# Mutating a helical minibinder against a YokE-like PH domain protein

The starting design is a 65-residue minibinder whose two helices, joined by a loop, lie against a YokE-like PH domain-containing protein from Actinomycetes. All structures and effects on binding described here are computed predictions, not measurements.

Target sequence: MPVPRPLRERCREFLGIDGEIRYIFPALAFGGGAGFIFVVTDDQVAVISTGAMSRGTPRSVWGSYPRGTRIGPVETGVGASFEFGGAVFELDDEYVPVVNAADAEIFARDSLPRDPLPDL

Starting design: MSRYERKREKNLRSLRRARRRLRELMQSDDPDYAENYRYLRAQIYFYRKYIAEYDDLIALERAAA

This is the structural model for those sequences.
Amino acid sequence: MPVPRPLRERCREFLGIDGEIRYIFPALAFGGGAGFIFVVTDDQVAVISTGAMSRGTPRSVWGSYPRGTRIGPVETGVGASFEFGGAVFELDDEYVPVVNAADAEIFARDSLPRDPLPDL
Amino acid sequence: MSRYERKREKNLRSLRRARRRLRELMQSDDPDYAENYRYLRAQIYFYRKYIAEYDDLIALERAAA
Repeated sequence: MPVPRPLRERCREFLGIDGEIRYIFPALAFGGGAGFIFVVTDDQVAVISTGAMSRGTPRSVWGSYPRGTRIGPVETGVGASFEFGGAVFELDDEYVPVVNAADAEIFARDSLPRDPLPDL
Repeated sequence: MSRYERKREKNLRSLRRARRRLRELMQSDDPDYAENYRYLRAQIYFYRKYIAEYDDLIALERAAA
């Protein structure tokens, strides 16, 4: 499921973002204890900590990186994981395409569809 | 069933779900249409790409057996 609108808007307010959130996905620290939300805009990749007890409540900015920062690759062996900012994160499989799309906008723009998929 | 065959089947189930959700979105008045569309478009595009990659790997596996 896409990140729910209430969570998306809490993140927008927390970060003070005026513009579009292009991609947003939840992640966990490796081992599953601490929650994070990655927010991708035209300008930045912001990583919000939600802590161990609530995955819907922004608590602090763990890091903020230029939009051109690669997020992947996502390793999909036993589960989905990626290394970012010196840490390893776990990701639900449903968000792997989100990470790949975010990176493709910067590093492989020609490979993304420009319009709706024709066989929908 | 090989590891690649299992991964392919998982991606195919995910693709079918994403396509169903996109059809539902297109029939809705969702105020988050643009964001939800972008999410589902990414899923459909990459799940199809992953399935094609697993098909290639499965073919190589079978040729090597």

Helix 2 supplies most of the interface. Its Y39 rests against the target's M1, P2, Y95 and V98, while its A42, Q43, F46 and Y47 gather around target P97. In the binder's loop, D32 forms salt bridges with target R5 and R8, and in helix 1, K10 pairs with target D93.

Each variant is made from, and compared with, the best design so far, called the parent sequence. Mutations always refer to the binder.

## K7S + D32Q + N36I + Q43Y

By the model, K7S + D32Q + N36I + Q43Y is far less likely to bind. No reliable pose emerges. The variant removes the charge facing target R5 and R8 and replaces the glutamine bonded to the backbone of target E94, but no single mutation can be blamed.

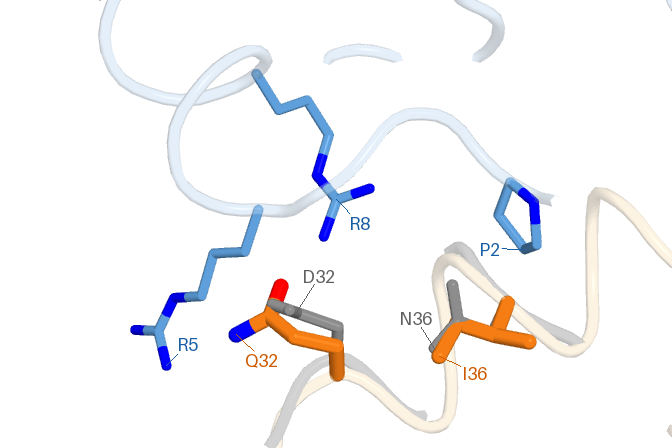
D32Q and N36I laid onto the parent's pose, with old side chains gray, new ones orange, and target P2, R5 and R8 blue. In every panel, a dashed line is a polar contact in that particular model; a bond that most other predictions lack is treated as absent in the text.

## Y39H

Y39H, in helix 2, is predicted to be more likely to bind. Histidine keeps the packing against target M1, P2, Y95 and V98 but gives up tyrosine's hydrogen bonds to M1 and E94. Meanwhile, binder E35 gains a salt bridge with target R12 and a hydrogen bond to the backbone of target I21, so the smaller ring may let the helix settle better. Y39H joins the parent sequence.

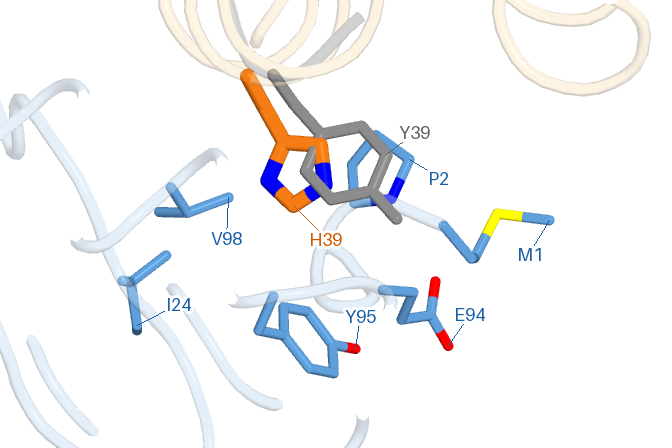
Y39H among target M1, P2, E94, Y95 and V98.

## F46L

With F46L, modelled binding becomes far less likely. The helix 2 phenylalanine spans target P97, N100, A101 and L112, and the variant finds no dependable placement. Leucine is also hydrophobic, so this surface probably needs the breadth of a ring.

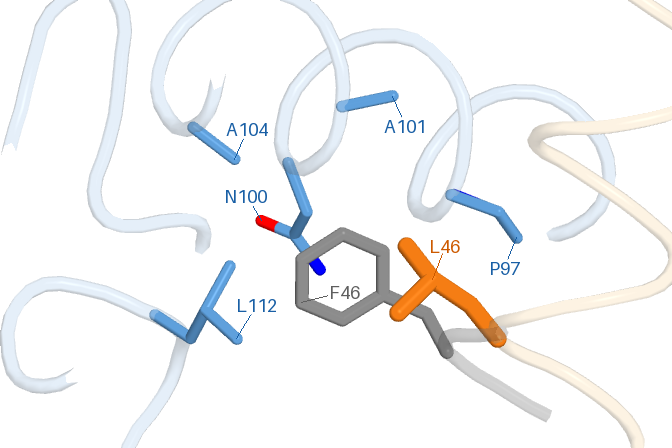
F46L beside target P97, N100, A101 and L112.

## Y50M

The model makes Y50M much less likely to bind. The tyrosine, further along helix 2, hydrogen-bonds to target N100, whereas methionine has no hydroxyl and makes no lasting contact. Binder F46 also loses touch with N100, suggesting that Y50 steadies its neighbors.

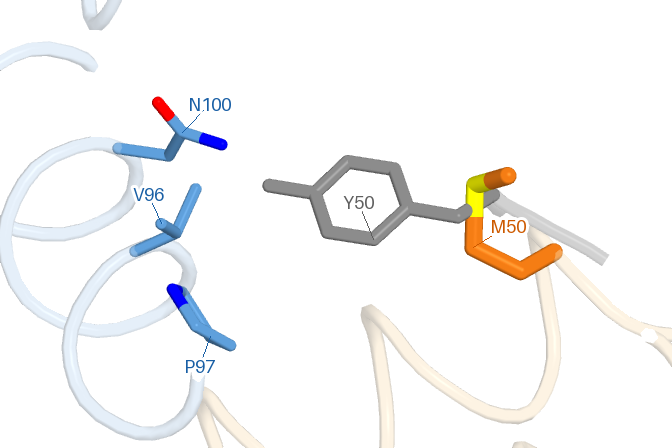
Y50M near target V96, P97 and N100.

## Q43K

Q43K is far less likely to bind in the prediction. Glutamine lies against target P97 and hydrogen-bonds to the backbone of target E94. Lysine yields no credible pose, perhaps because a longer, charged side chain cannot reproduce the amide's fit.

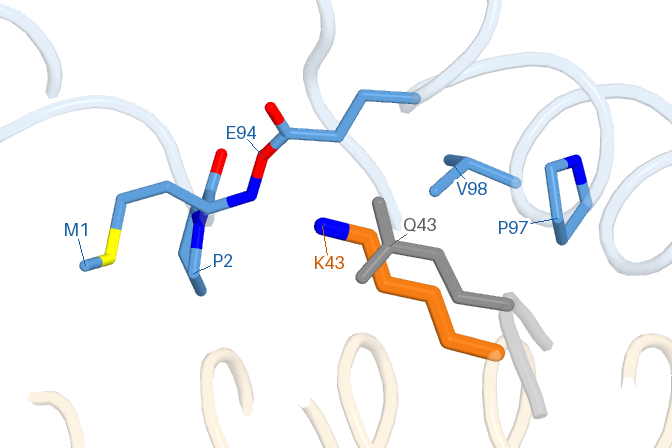
Q43K with target E94, P97 and V98.

## D32S

D32S sharply lowers the computed likelihood of binding. The loop aspartate pairs with target R5, although it also sits near the like-charged target E9. With serine the binder cannot be placed reliably, which suggests that the attraction outweighs the repulsion.

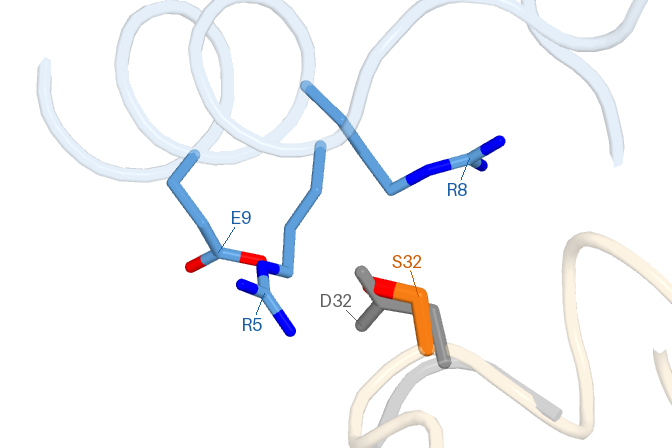
D32S facing target R5, R8 and E9.

## Y45S

Y45S leaves the design far less likely to bind, by the model. This helix 2 tyrosine covers target L112 and P113 and hydrogen-bonds to the backbone of S111 in the same loop. Serine keeps a hydroxyl but presumably lacks the reach, and no clear pose remains.

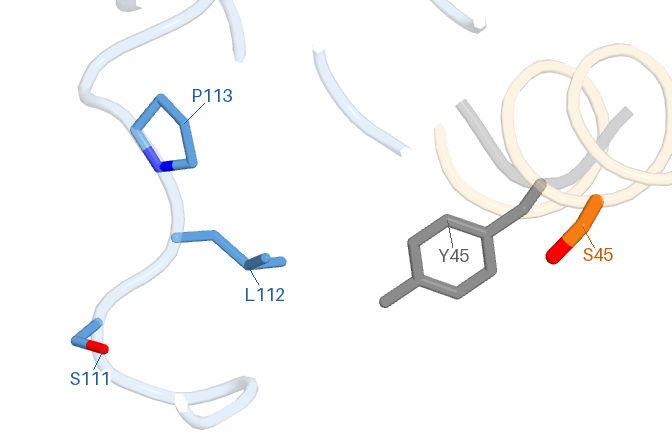
Y45S beside target S111, L112 and P113.

## E35A + Y37F + H39I + F46L

Predicted binding is far less likely for E35A + Y37F + H39I + F46L. The complex has no well-defined arrangement. Alanine cannot keep E35's salt bridges to target R8 and R12, but F46L is already damaging alone, so the other mutations' effects cannot be separated.

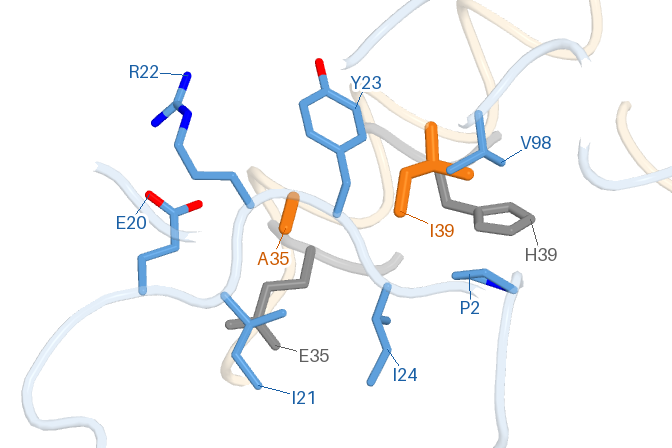
H39I and E35A with target P2, E20, I21 and V98.

## D32M

The D32M variant is modelled as far less likely to bind. Methionine cannot form the salt bridge to target R5, and its pose is uncertain. Since both a small polar residue and a long hydrophobic one fare badly, the missing charge is the likely cause.

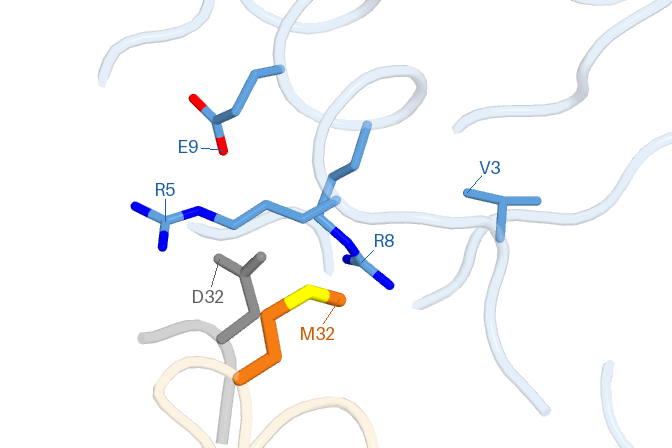
D32M near target R5, R8 and E9.

## R19Y + E35Y + A42W + R48Y

Together, R19Y + E35Y + A42W + R48Y make binding far less likely in the model. They remove the charges that pair binder E35 with target R8 and R12, and binder R48 with target D119, while adding bulk near target P97. Lost pairing or crowding could explain why no convincing pose appears.

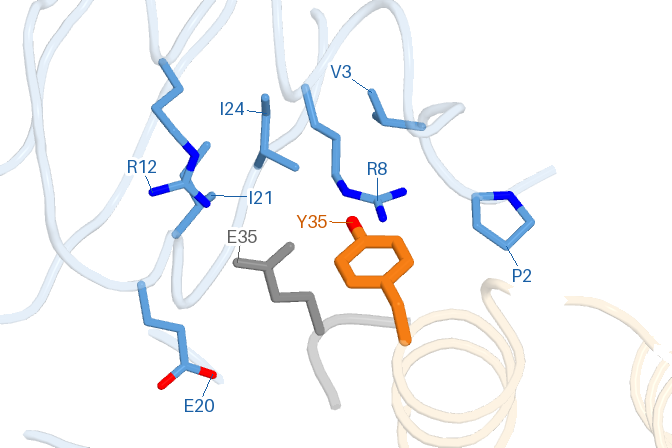
E35Y among target R8, R12, E20 and I21.

## Y47F

With Y47F, the design is more likely to bind, by the model. The helix 2 ring stays on target P97 and now also meets E94, perhaps fitting more closely without its hydroxyl. Binder K7 and H39 gain hydrogen bonds to the target backbone at G77 and M1, respectively. The parent sequence now carries Y39H + Y47F.

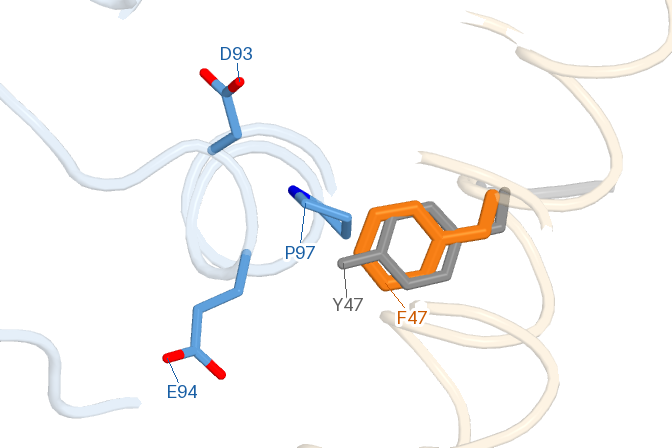
Y47F beside target D93, E94 and P97.

## Q43N

Q43N is predicted to be less likely to bind. Asparagine keeps the amide but is one methylene shorter. It loses the hydrogen bond to the backbone of target E94 and only grazes P97, so reach appears to matter as well as chemistry.

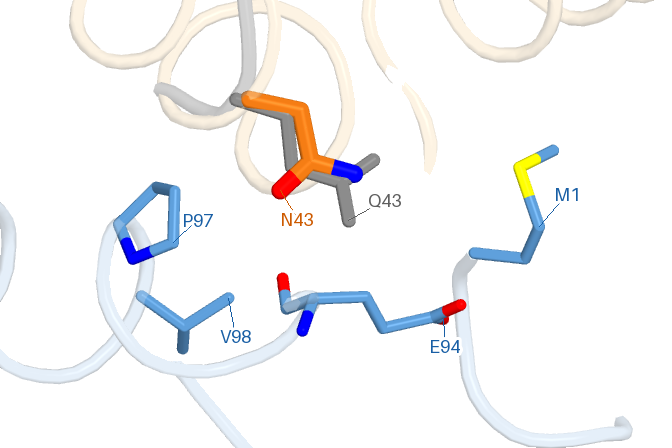
Q43N with target M1, E94, P97 and V98.

## H39F

The computed chance of binding falls steeply with H39F. Phenylalanine touches the same target residues as histidine but cannot hydrogen-bond to target M1. Binder E35 also loses its hold on target I21, hinting that the larger ring disturbs the helix one turn away.

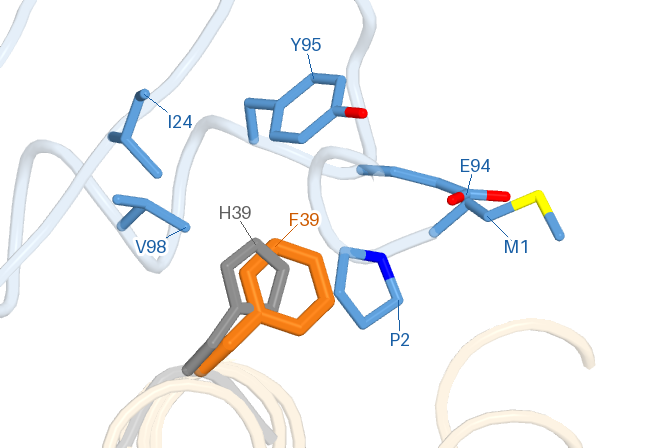
H39F among target M1, P2, Y95 and V98.

## R38P

R38P is far less likely to bind, according to the model. Arginine pairs with target E20 and lies along R22 and Y23. Proline removes that charge and lacks the backbone NH that a helix uses, and either loss could account for the unresolved pose.

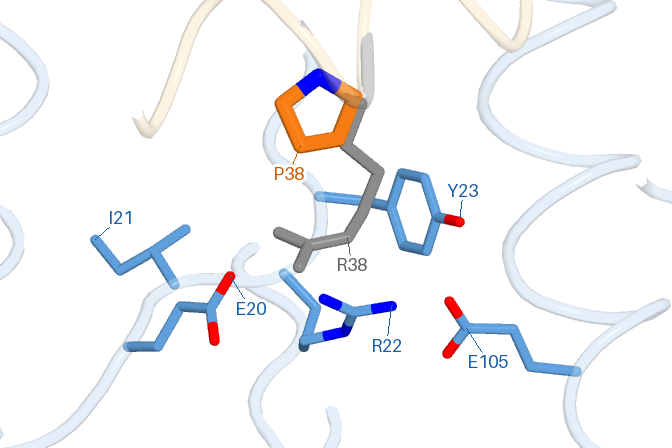
R38P near target E20, R22 and Y23.

## H39Y

H39Y, restoring the original residue, makes predicted binding far less likely. Tyrosine retains the hydrogen bond to target M1 and adds one to E94, yet binder E35 again loses target I21. As with phenylalanine, ring size seems costly, even when the local contacts look richer.

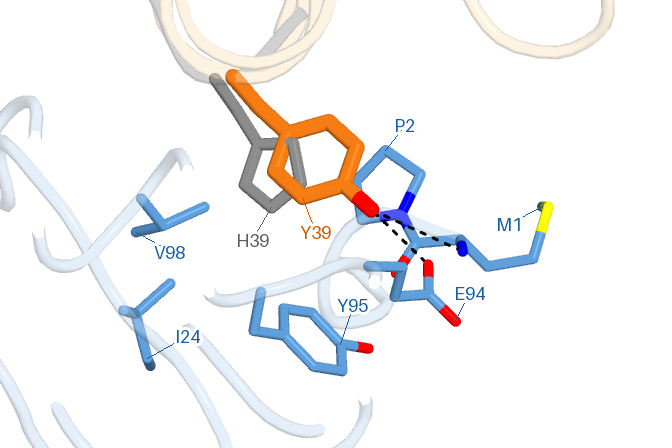
H39Y among target M1, P2, E94, Y95 and V98.

## S14L + R19K + R21E + F46Y

The model finds S14L + R19K + R21E + F46Y more likely to bind. In helix 1, L14 rests against target D93 and E94, where serine makes no stable contact. Binder K19 and E21 keep their predecessors' contacts with target L120 and M1. Binder Y46 stays on target P97, N100 and A101 but leaves L112. The added leucine packing is a plausible contributor, though no variant isolates it. All four mutations enter the parent sequence.

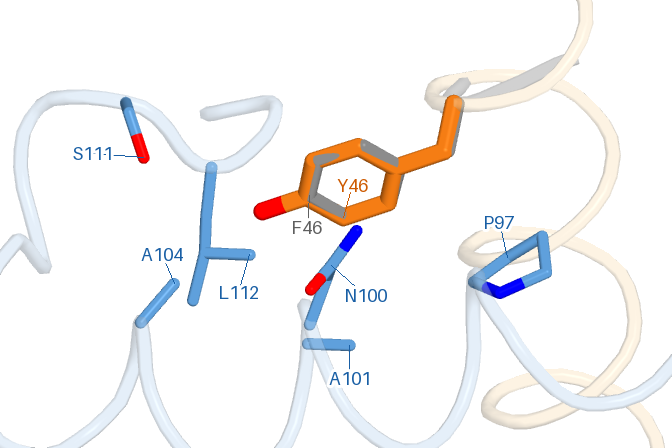
F46Y beside target P97, N100, A101 and L112.

## H39V

H39V is about as likely to bind as the parent sequence, by the model. Valine keeps only target P2 among histidine's partners, while binder R38 and Q43 gain hydrogen bonds to the target backbone that may compensate. A smaller residue can thus be tolerated here, but the parent sequence keeps H39.

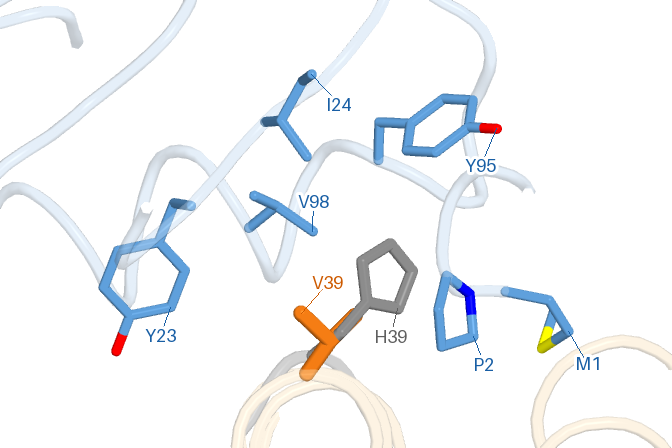
H39V with target M1, P2, Y95 and V98.

## E35K

The charge reversal E35K makes modelled binding far less likely. Glutamate forms salt bridges with target R8 and R12 and hydrogen-bonds to the backbone of target I21. Lysine loses all of these and brings a positive charge near R12, probably turning attraction into repulsion.

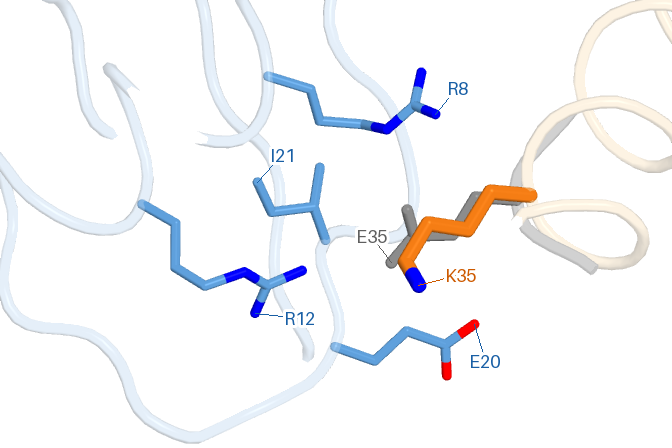
E35K facing target R8, R12, E20 and I21.

## L14F + E21L + H39N + A42L

L14F + E21L + H39N + A42L is computed to be much less likely to bind. Binder F14 gains target M1 and binder L42 reaches target P113. However, N39 leaves the patch that histidine covers, and binder Q43 loses its hydrogen bond to target E94. These losses may outweigh the new packing, though the responsible mutation is unknown.

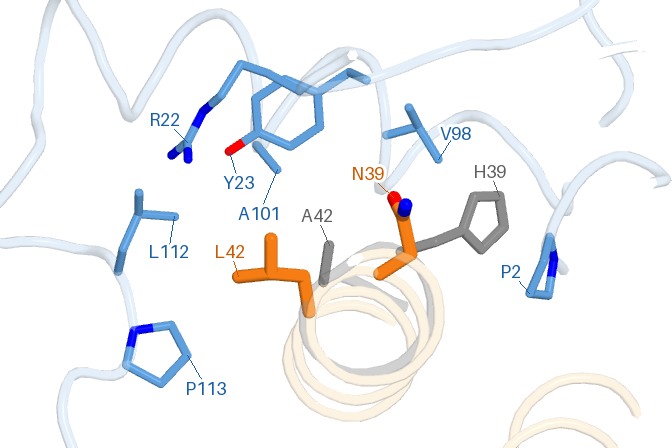
H39N and A42L near target P2, R22, Y23 and P113.

## The final design and what the target favors

The best design carries S14L + R19K + R21E + Y39H + F46Y + Y47F. By the model, it is far more likely to bind than the starting design, and its interface is predicted with confidence.

Final design: MSRYERKREKNLRLLRRAKRELRELMQSDDPDYAENYRHLRAQIYYFRKYIAEYDDLIALERAAA

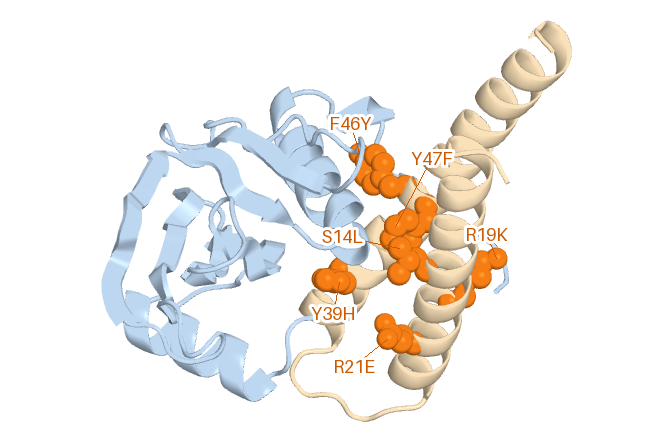
The final complex, with the target pale blue, the binder pale orange and side chains that differ from the start as orange spheres.

The predictions favor an interface carried by helix 2 and the preceding loop. At one end, binder D32 and E35 supply negative charge to target R5, R8 and R12, while binder R38 pairs with target E20. Position 39 suits histidine and tolerates valine, and position 43 prefers glutamine's full-length amide.

Further along, the predictions favor aromatic side chains: tyrosine at 45 for the target loop from S111 to P113, phenylalanine or tyrosine at 46 and phenylalanine at 47 around target P97, and tyrosine at 50 for target N100. Leucine at 14 may add support from helix 1.

The changes to avoid, by the model, are neutralizing D32, reversing the charge of E35, putting proline at 38, enlarging the ring at 39, shortening or charging Q43, and replacing the rings at 45, 46 or 50 with nonaromatic side chains.